The target is Lipocalin-like domain-containing protein, from Flavobacteriaceae.

Target sequence: MKNLKIILLALTLGLTTLTSCSSDDNSSDNQVQPQPQNELLGKWDLEKVDMKMVIDGEIMMDEKDVPVKQTGLINQYEFFADNTMKYYIYNPASGTTPATEESGEGTYVRNGDQLTFTITNGNTFTIELLDSNNLHLNIFQEETVEGVNYIMDMTQKFVKLK

Starting minibinder: DEEEIEKQIKQILEQVKEIRKKYKGDPKVKKILKIMLKLLKAAKDNPENQEKILEFLEQMLSQLRLYIRYYGQ

Co-folded model of the target and the binder:
């Protein structure tokens, strides 16, 4: 259930209700570990996605490097050393759906290759690539609703804003 | 609440019809829309599971809109 909202949040209009309960009280026991380099810190801009949809075992879409930025979609994260984060999401209008724009603040926790945001109540991504210029975040979800099995496997590919 | 759910169903249906009309040459889009219509009927017929079905439909619609925005023919 929460993972469905994360996906909607990242690519659709699902963020509008999250401003009510951002827990900025990070009781964060920030274990200060000497980190000679933290490449996650800074501002990231979504450039392209890999997207795979499987319904009842049939691959409905399996697209690599979809250049979503060219469609006018904007998705940006900024990560700070104090474990706070900011986000900005713009979805352009589509048919009868009006354009939406959302920004806000939250916190994040990184544990190895797992990255969790509080902006949607603790959603977790897998870091598949992180270097000085690239951040790839994967989410995989499988659910069955009304006898329909649905698999979503999406990788968001961000580039560093300078 | 019942009024909001019926509004949501109508809005999803309108988007499905719009996509079907505009992208009728794409067999994968057609198949996704057929499954979404099945799920819309299930949402109408199953009030107990209605909210979950509609969340599921919204996710499918979101991914479909991303696909057709870039790859739709």
């Amino acid at each position: 259930m929460k993972n469905l909202k994360i996906i909607l949040l990242a690519l659709t209009l699902g963020l509008t209700t999250l401003t009510s309960c951002s827990s900025d009280d990070n009781s964060s026991d920030n274990q200060v570990q000497p980190q000679p380099q933290n490449e996650l810190l800074g501002k990231w801009d979504l450039e392209k996605v890999d997207m795979k949809m499987v319904i009842d075992g049939e691959i409905m879409m399996d697209e690599k490097d979809v250049p979503v930025k060219q469609t006018g979609l904007i998705n940006q994260y900024e990560f700070f050393a104090d474990n706070t984060m900011k986000y900005y999401i713009y979805n352009p209008a589509s048919g009868t759906t009006p354009a939406t724009e959302e920004s806000g603040e939250g916190t994040y926790v990184r544990n190895g290759d797992q990255l969790t945001f509080t902006i949607t109540n603790g959603n977790t991504f897998t870091i598949e690539l992180l270097d000085s210029n690239n951040l790839h975040l994967n989410i995989f979800q499988e659910e069955t609703v009304e006898g329909v099995n649905y698999i979503m496997d999406m990788t968001q590919k961000f580039v560093k804003l300078k | 609440d019942e009024e909001e759910i019926e509004k949501q169903i109508k809005q999803i249906l309108e988007q499905v019809k719009e996509i079907r009309k505009k992208y009728k040459g794409d067999p994968k889009v057609k198949k996704i829309l057929k499954i979404m219509l099945k799920l819309l009927k299930a949402a109408k017929d199953n009030p107990e599971n209605q909210e979950k079905i509609l969340e599921f439909l919204e996710q499918m619609l979101s991914q479909l809109r991303l696909y057709i925005r870039y790859y739709g023919q």

All structures and outcomes here come from computational prediction, and none from a measurement.

The first candidate is K28Y+L64I. Binder K28 forms a salt bridge with target E58, hydrogen-bonds to the backbone of target I59 and rests on target M60, while L64 only grazes target M61. This variant is predicted to bind far less tightly than the running best, here the starting design. Y28 keeps only the M60 contact, I64 has no lasting partner, and the binder shifts. Losing the lysine's charge pair and hydrogen bond is the likely cause, though the edits are not tested separately.

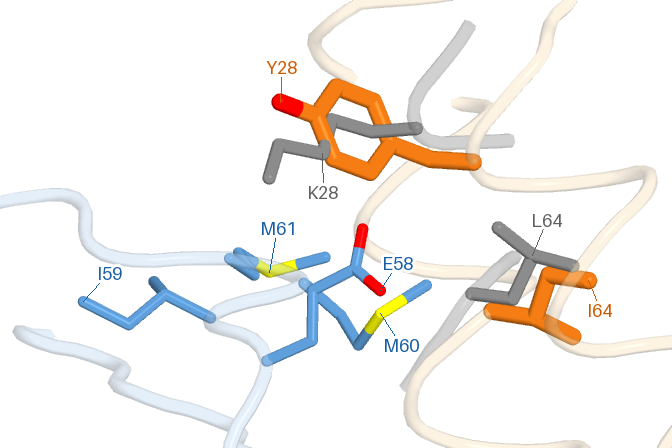
K28Y+L64I beside target E58, I59, M60 and M61, with old side chains gray, new ones orange and target residues blue. Only one of the repeated predictions is pictured each time, with dashes for its possible hydrogen bonds; only those that persist from model to model count as bonds in the text.

L66K+Y67L changes helix 3, where L66 lies against target L11, M51 and V68, and Y67 against target M61 and E63. The modelled interface is far worse than that of the running best. K66 retains only M51, L67 only M61, and the binder moves. A charge probably sits badly in this nonpolar patch, and the smaller leucine may cover less surface than the ring.

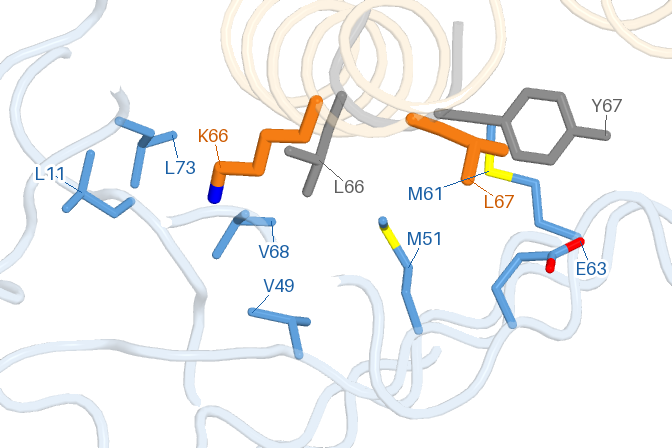
L66K+Y67L with target L11, M51, M61, E63 and V68.

In N49K+R69L, the old asparagine hydrogen-bonds to target E146, and the arginine touches target T71 and P92, bonding to the proline's backbone. What the pair produces is essentially unaltered predicted binding. K49 makes a salt bridge with E146, while L69 keeps only T71. A gain may offset a loss, or neither change may matter much.

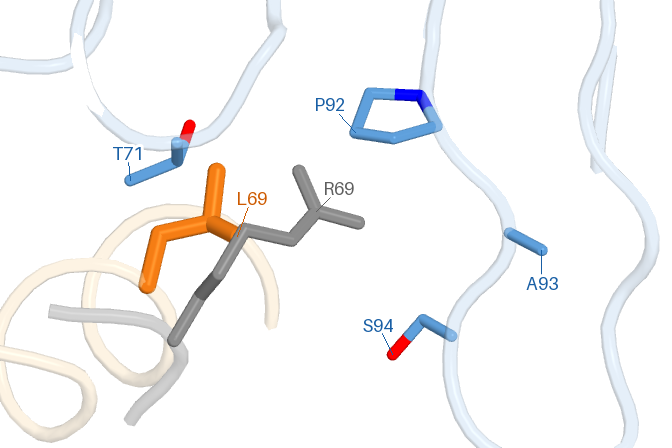
R69L near target T71, P92, A93 and S94.

Next is I35V+E55I. Binder I35 sits against target I55 and V148, and binder E55 brushes target K5. In the prediction, this variant performs on par with the running best. The shorter V35 reaches only V148, while the new isoleucine meets target L4, so one small nonpolar contact may be replacing another.

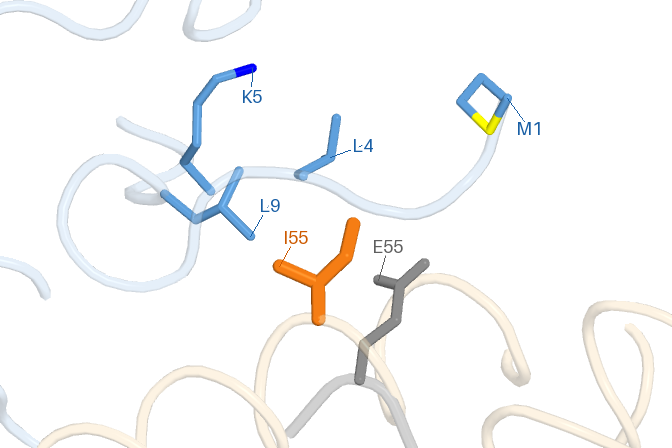
E55I near target M1, L4, K5 and L9.

Q59K+M60I replaces two helix 3 residues that both lean on target Y150. As modelled, it appears to enhance binding, and it becomes the running best. K59 forms a salt bridge with target E143, I60 stays on Y150, and binder F56 also reaches E143. Adding a charge pair while keeping the tyrosine covered plausibly explains the gain, although neither edit can be credited alone.

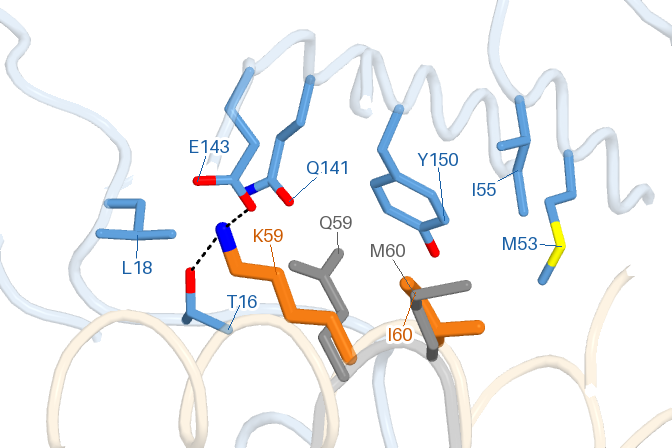
Q59K+M60I with target M53, Q141, E143 and Y150.

With Q59K+M60I carried forward, the next candidate adds N46H+E51Q. Binder loop residue N46 scarcely reaches target E146, and E51 has no stable contact. With these edits, the binder is expected to grip the target about the same. H46 and Q51 are no more engaged than their predecessors, which probably explains the tolerance.

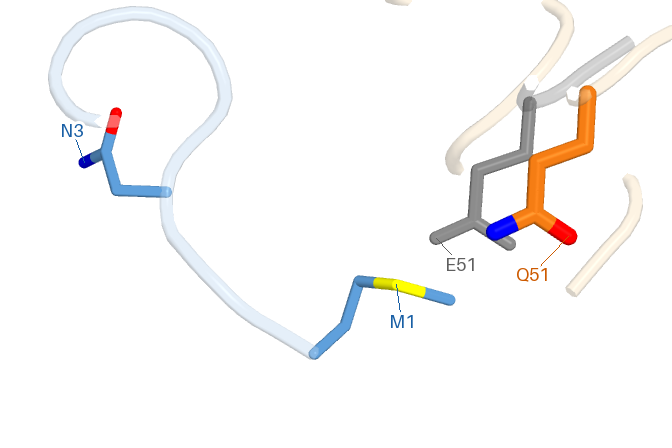
E51Q near target M1 and N3.

E55P+R65Q alters binder E55, which has no steady partner in the running best, and R65, which skims target S94 and T97. This variant is predicted to bind about as tightly as the running best. Neither new residue holds a target contact. Proline usually strains a helix, but no clear cost shows at this interface.

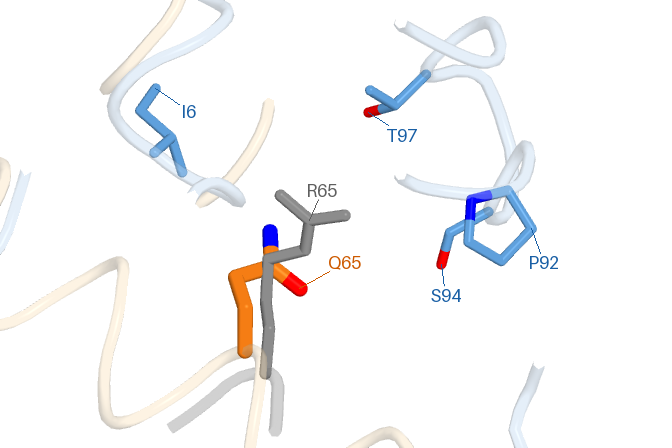
R65Q near target P92, S94 and T97.

In E58A+L66M, binder E58 starts without a persistent contact, and L66 rests on target M51. The computed interface is about equal to that of the running best. A58 stays unengaged, while M66 touches target L13, M51 and V68. Methionine seems to preserve the nonpolar character of the site, with no evident benefit from its longer reach.

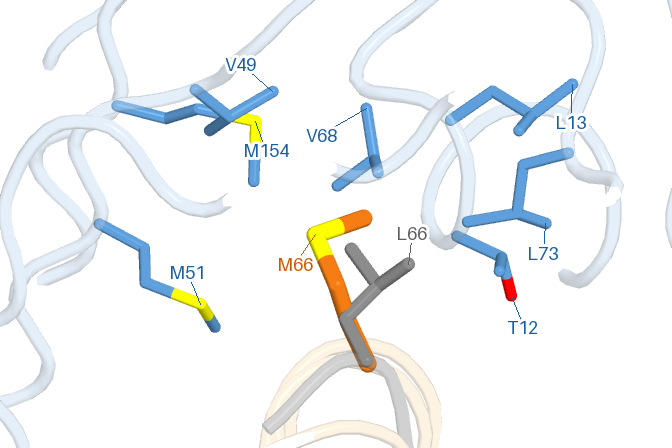
L66M among target L13, V49, M51 and V68.

Q15I+E58Q changes helix 1 residue Q15, which hydrogen-bonds to target T97, along with the unengaged binder E58. The predicted result is much the same binding. I15 loses the contact, and Q58 only brushes target L4 and I6, suggesting that this hydrogen bond contributes little.

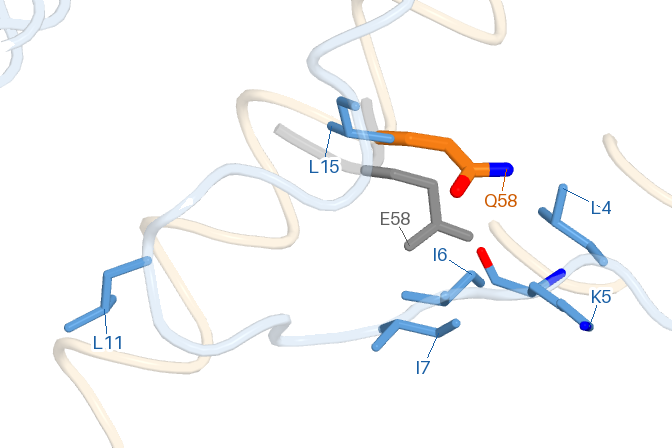
E58Q near target L4, K5, I6 and I7.

K28P+L64F replaces the lysine that engages target E58, I59 and M60, and the leucine now resting on target M61. In the model, this variant performs far worse than the running best. P28 just grazes target M60, and F64 target M53. Proline supplies neither the charge nor the hydrogen bond, and may disturb helix 2. Both candidates lacking K28 fall sharply, which points to the lysine, but both also change L64.

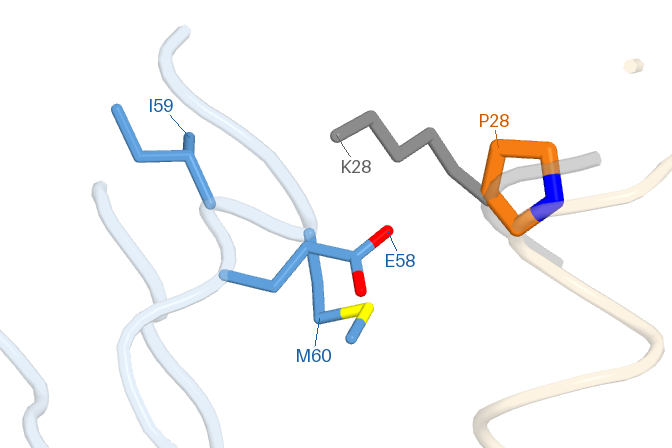
K28P beside target E58, I59 and M60.

E58D+K59L shortens binder E58, which lacks a regular partner, and replaces K59, which pairs with target E143. What is modelled here appears to impair binding. D58 remains unengaged, and L59 lies against target L11 and Y150. These nonpolar contacts apparently do not repay the lost salt bridge.

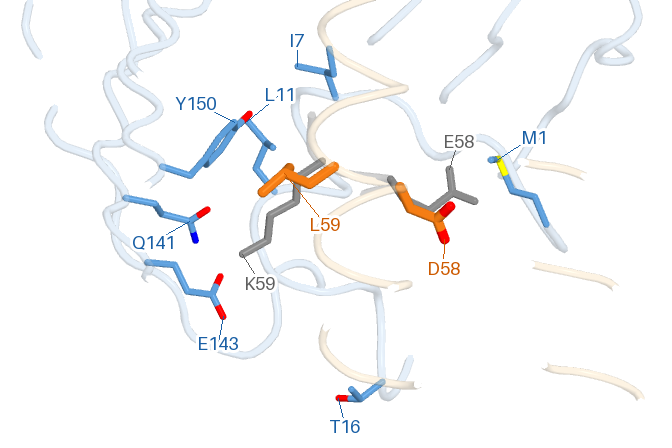
E58D+K59L with target L11, Q141, E143 and Y150.

In I35M+K59W, the old isoleucine touches target I55 and V148, and the lysine bridges to target E143. With this pair, the binder is predicted to grip the target worse. M35 keeps both partners, but W59 settles on target I139, Q141 and M152. The binder shifts, and its N49 loses the hydrogen bond to target E146. As with K59L, the missing charge is a likely cause, perhaps compounded by bulk.

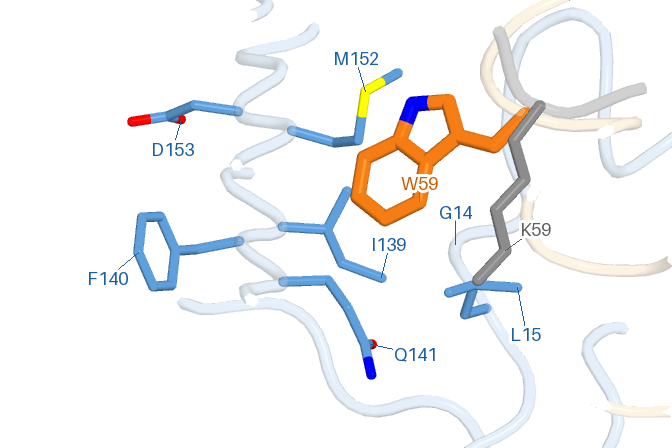
K59W near target I139, Q141 and M152.

I53V+F56H changes I53, which touches target E146, and F56, which spans target E143, V145, V148 and Y150. This variant is expected to bind less tightly than the running best. V53 contacts both V145 and E146, whereas H56 keeps only V145 and Y150. The smaller, more polar ring probably covers this largely nonpolar surface less well.

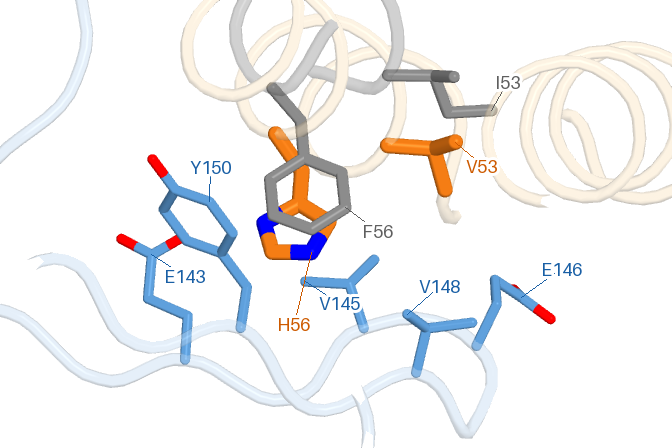
I53V+F56H with target E143, V145, E146, V148 and Y150.

A42K+Y70L edits A42 in helix 2, which touches target E146, and Y70 in helix 3, which lies on target V66 and P67. The predicted interface is better than that of the running best, and both edits are carried forward. K42 still touches E146 and adds a hydrogen bond to its backbone. L70 rests on V66 and target V68, and binder Y71 also reaches V66. The gain could come from the lysine's reach, the leucine's fit against two valines, or both.

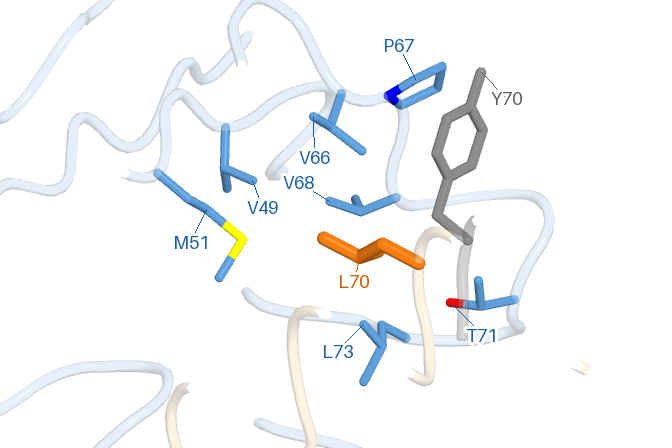
Y70L beside target V66, P67 and V68.

In I32T+N49K, the old isoleucine sits against target M53 and M60, and the asparagine hydrogen-bonds to target E146. What these edits produce is weaker predicted binding. T32 only skims target I55 and M60, K49 forms a salt bridge with E146, and the binder changes position. Since N49K is tolerated earlier, albeit in another background, the likelier cause is a small polar residue facing two methionines.

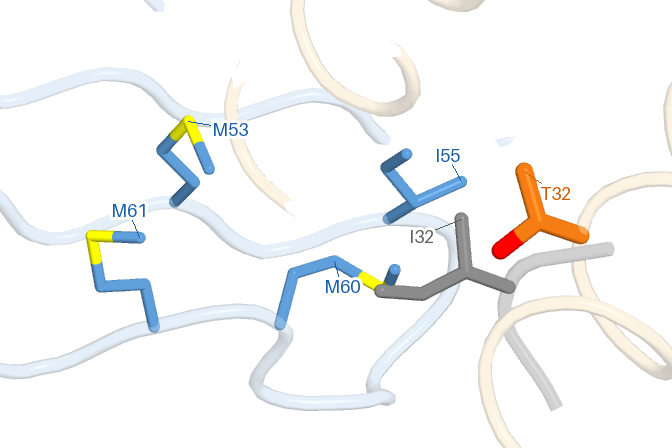
I32T near target M53, I55, M60 and M61.

L39R+Q63E replaces L39, which rests on target V148, and Q63, which rests on target M152. This variant is computed to perform worse than the running best. R39 keeps V148 and bonds to the backbone of target V145, while binder E63 lies among target M51, M53, M61, M152 and M154. Burying a negative charge among methionines is probably costly despite the added contacts. The arginine may also unsettle its neighbours, since binder K42 loses its backbone hydrogen bond and F56 loses V148.

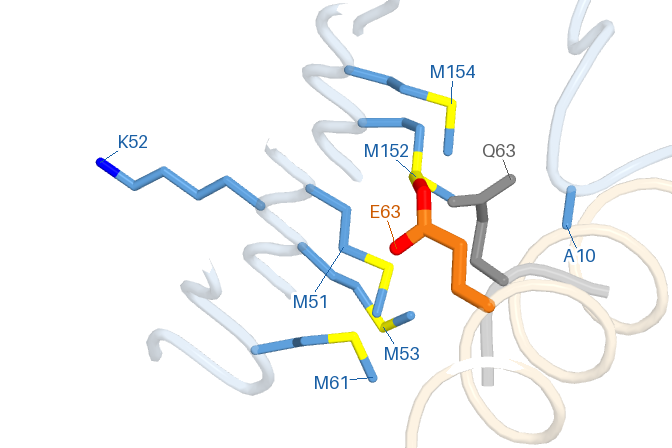
Q63E among target M51, M53, M61, M152 and M154.

The best design overall is the start with A42K+Q59K+M60I+Y70L. It is predicted to bind better than the start, and its interface is modelled with confidence.

Final sequence: DEEEIEKQIKQILEQVKEIRKKYKGDPKVKKILKIMLKLLKKAKDNPENQEKILEFLEKILSQLRLYIRLYGQ

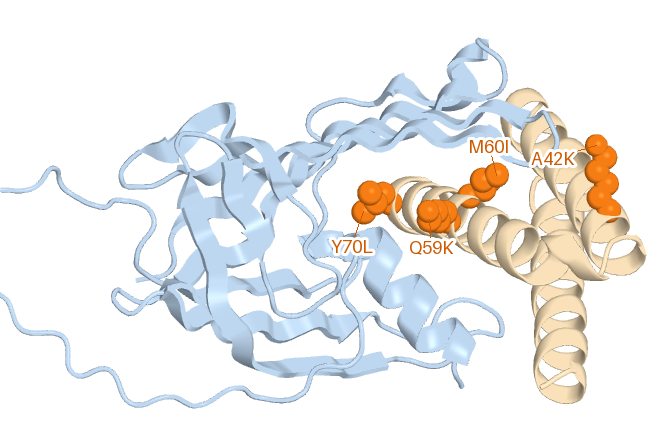
The whole final complex, with the target pale blue, the binder pale orange and the side chains changed by A42K+Q59K+M60I+Y70L as orange spheres.

The predictions favor a binder that meets this target's glutamates with lysines and covers its methionines and valines with nonpolar side chains. Binder K28 pairs with target E58, K59 pairs with target E143, and K42 bonds to the backbone of target E146. The preferred nonpolar contacts are binder I32 on target M53 and M60, F56 across target V145, V148 and Y150, I60 on target Y150, leucine or methionine at 66 on target M51, and L70 on target V66 and V68. Because the edits come in pairs, each single-position preference is an inference.

The predictions disfavor trading K28 or K59 for uncharged residues, putting smaller polar side chains at 32 or 56, and placing charge against the target's methionines at 63 or 66. Binder positions 15, 46, 51, 55 and 65 tolerate the edits tried, as does 58 with alanine or glutamine. Matching the local chemistry appears to matter more than adding contacts.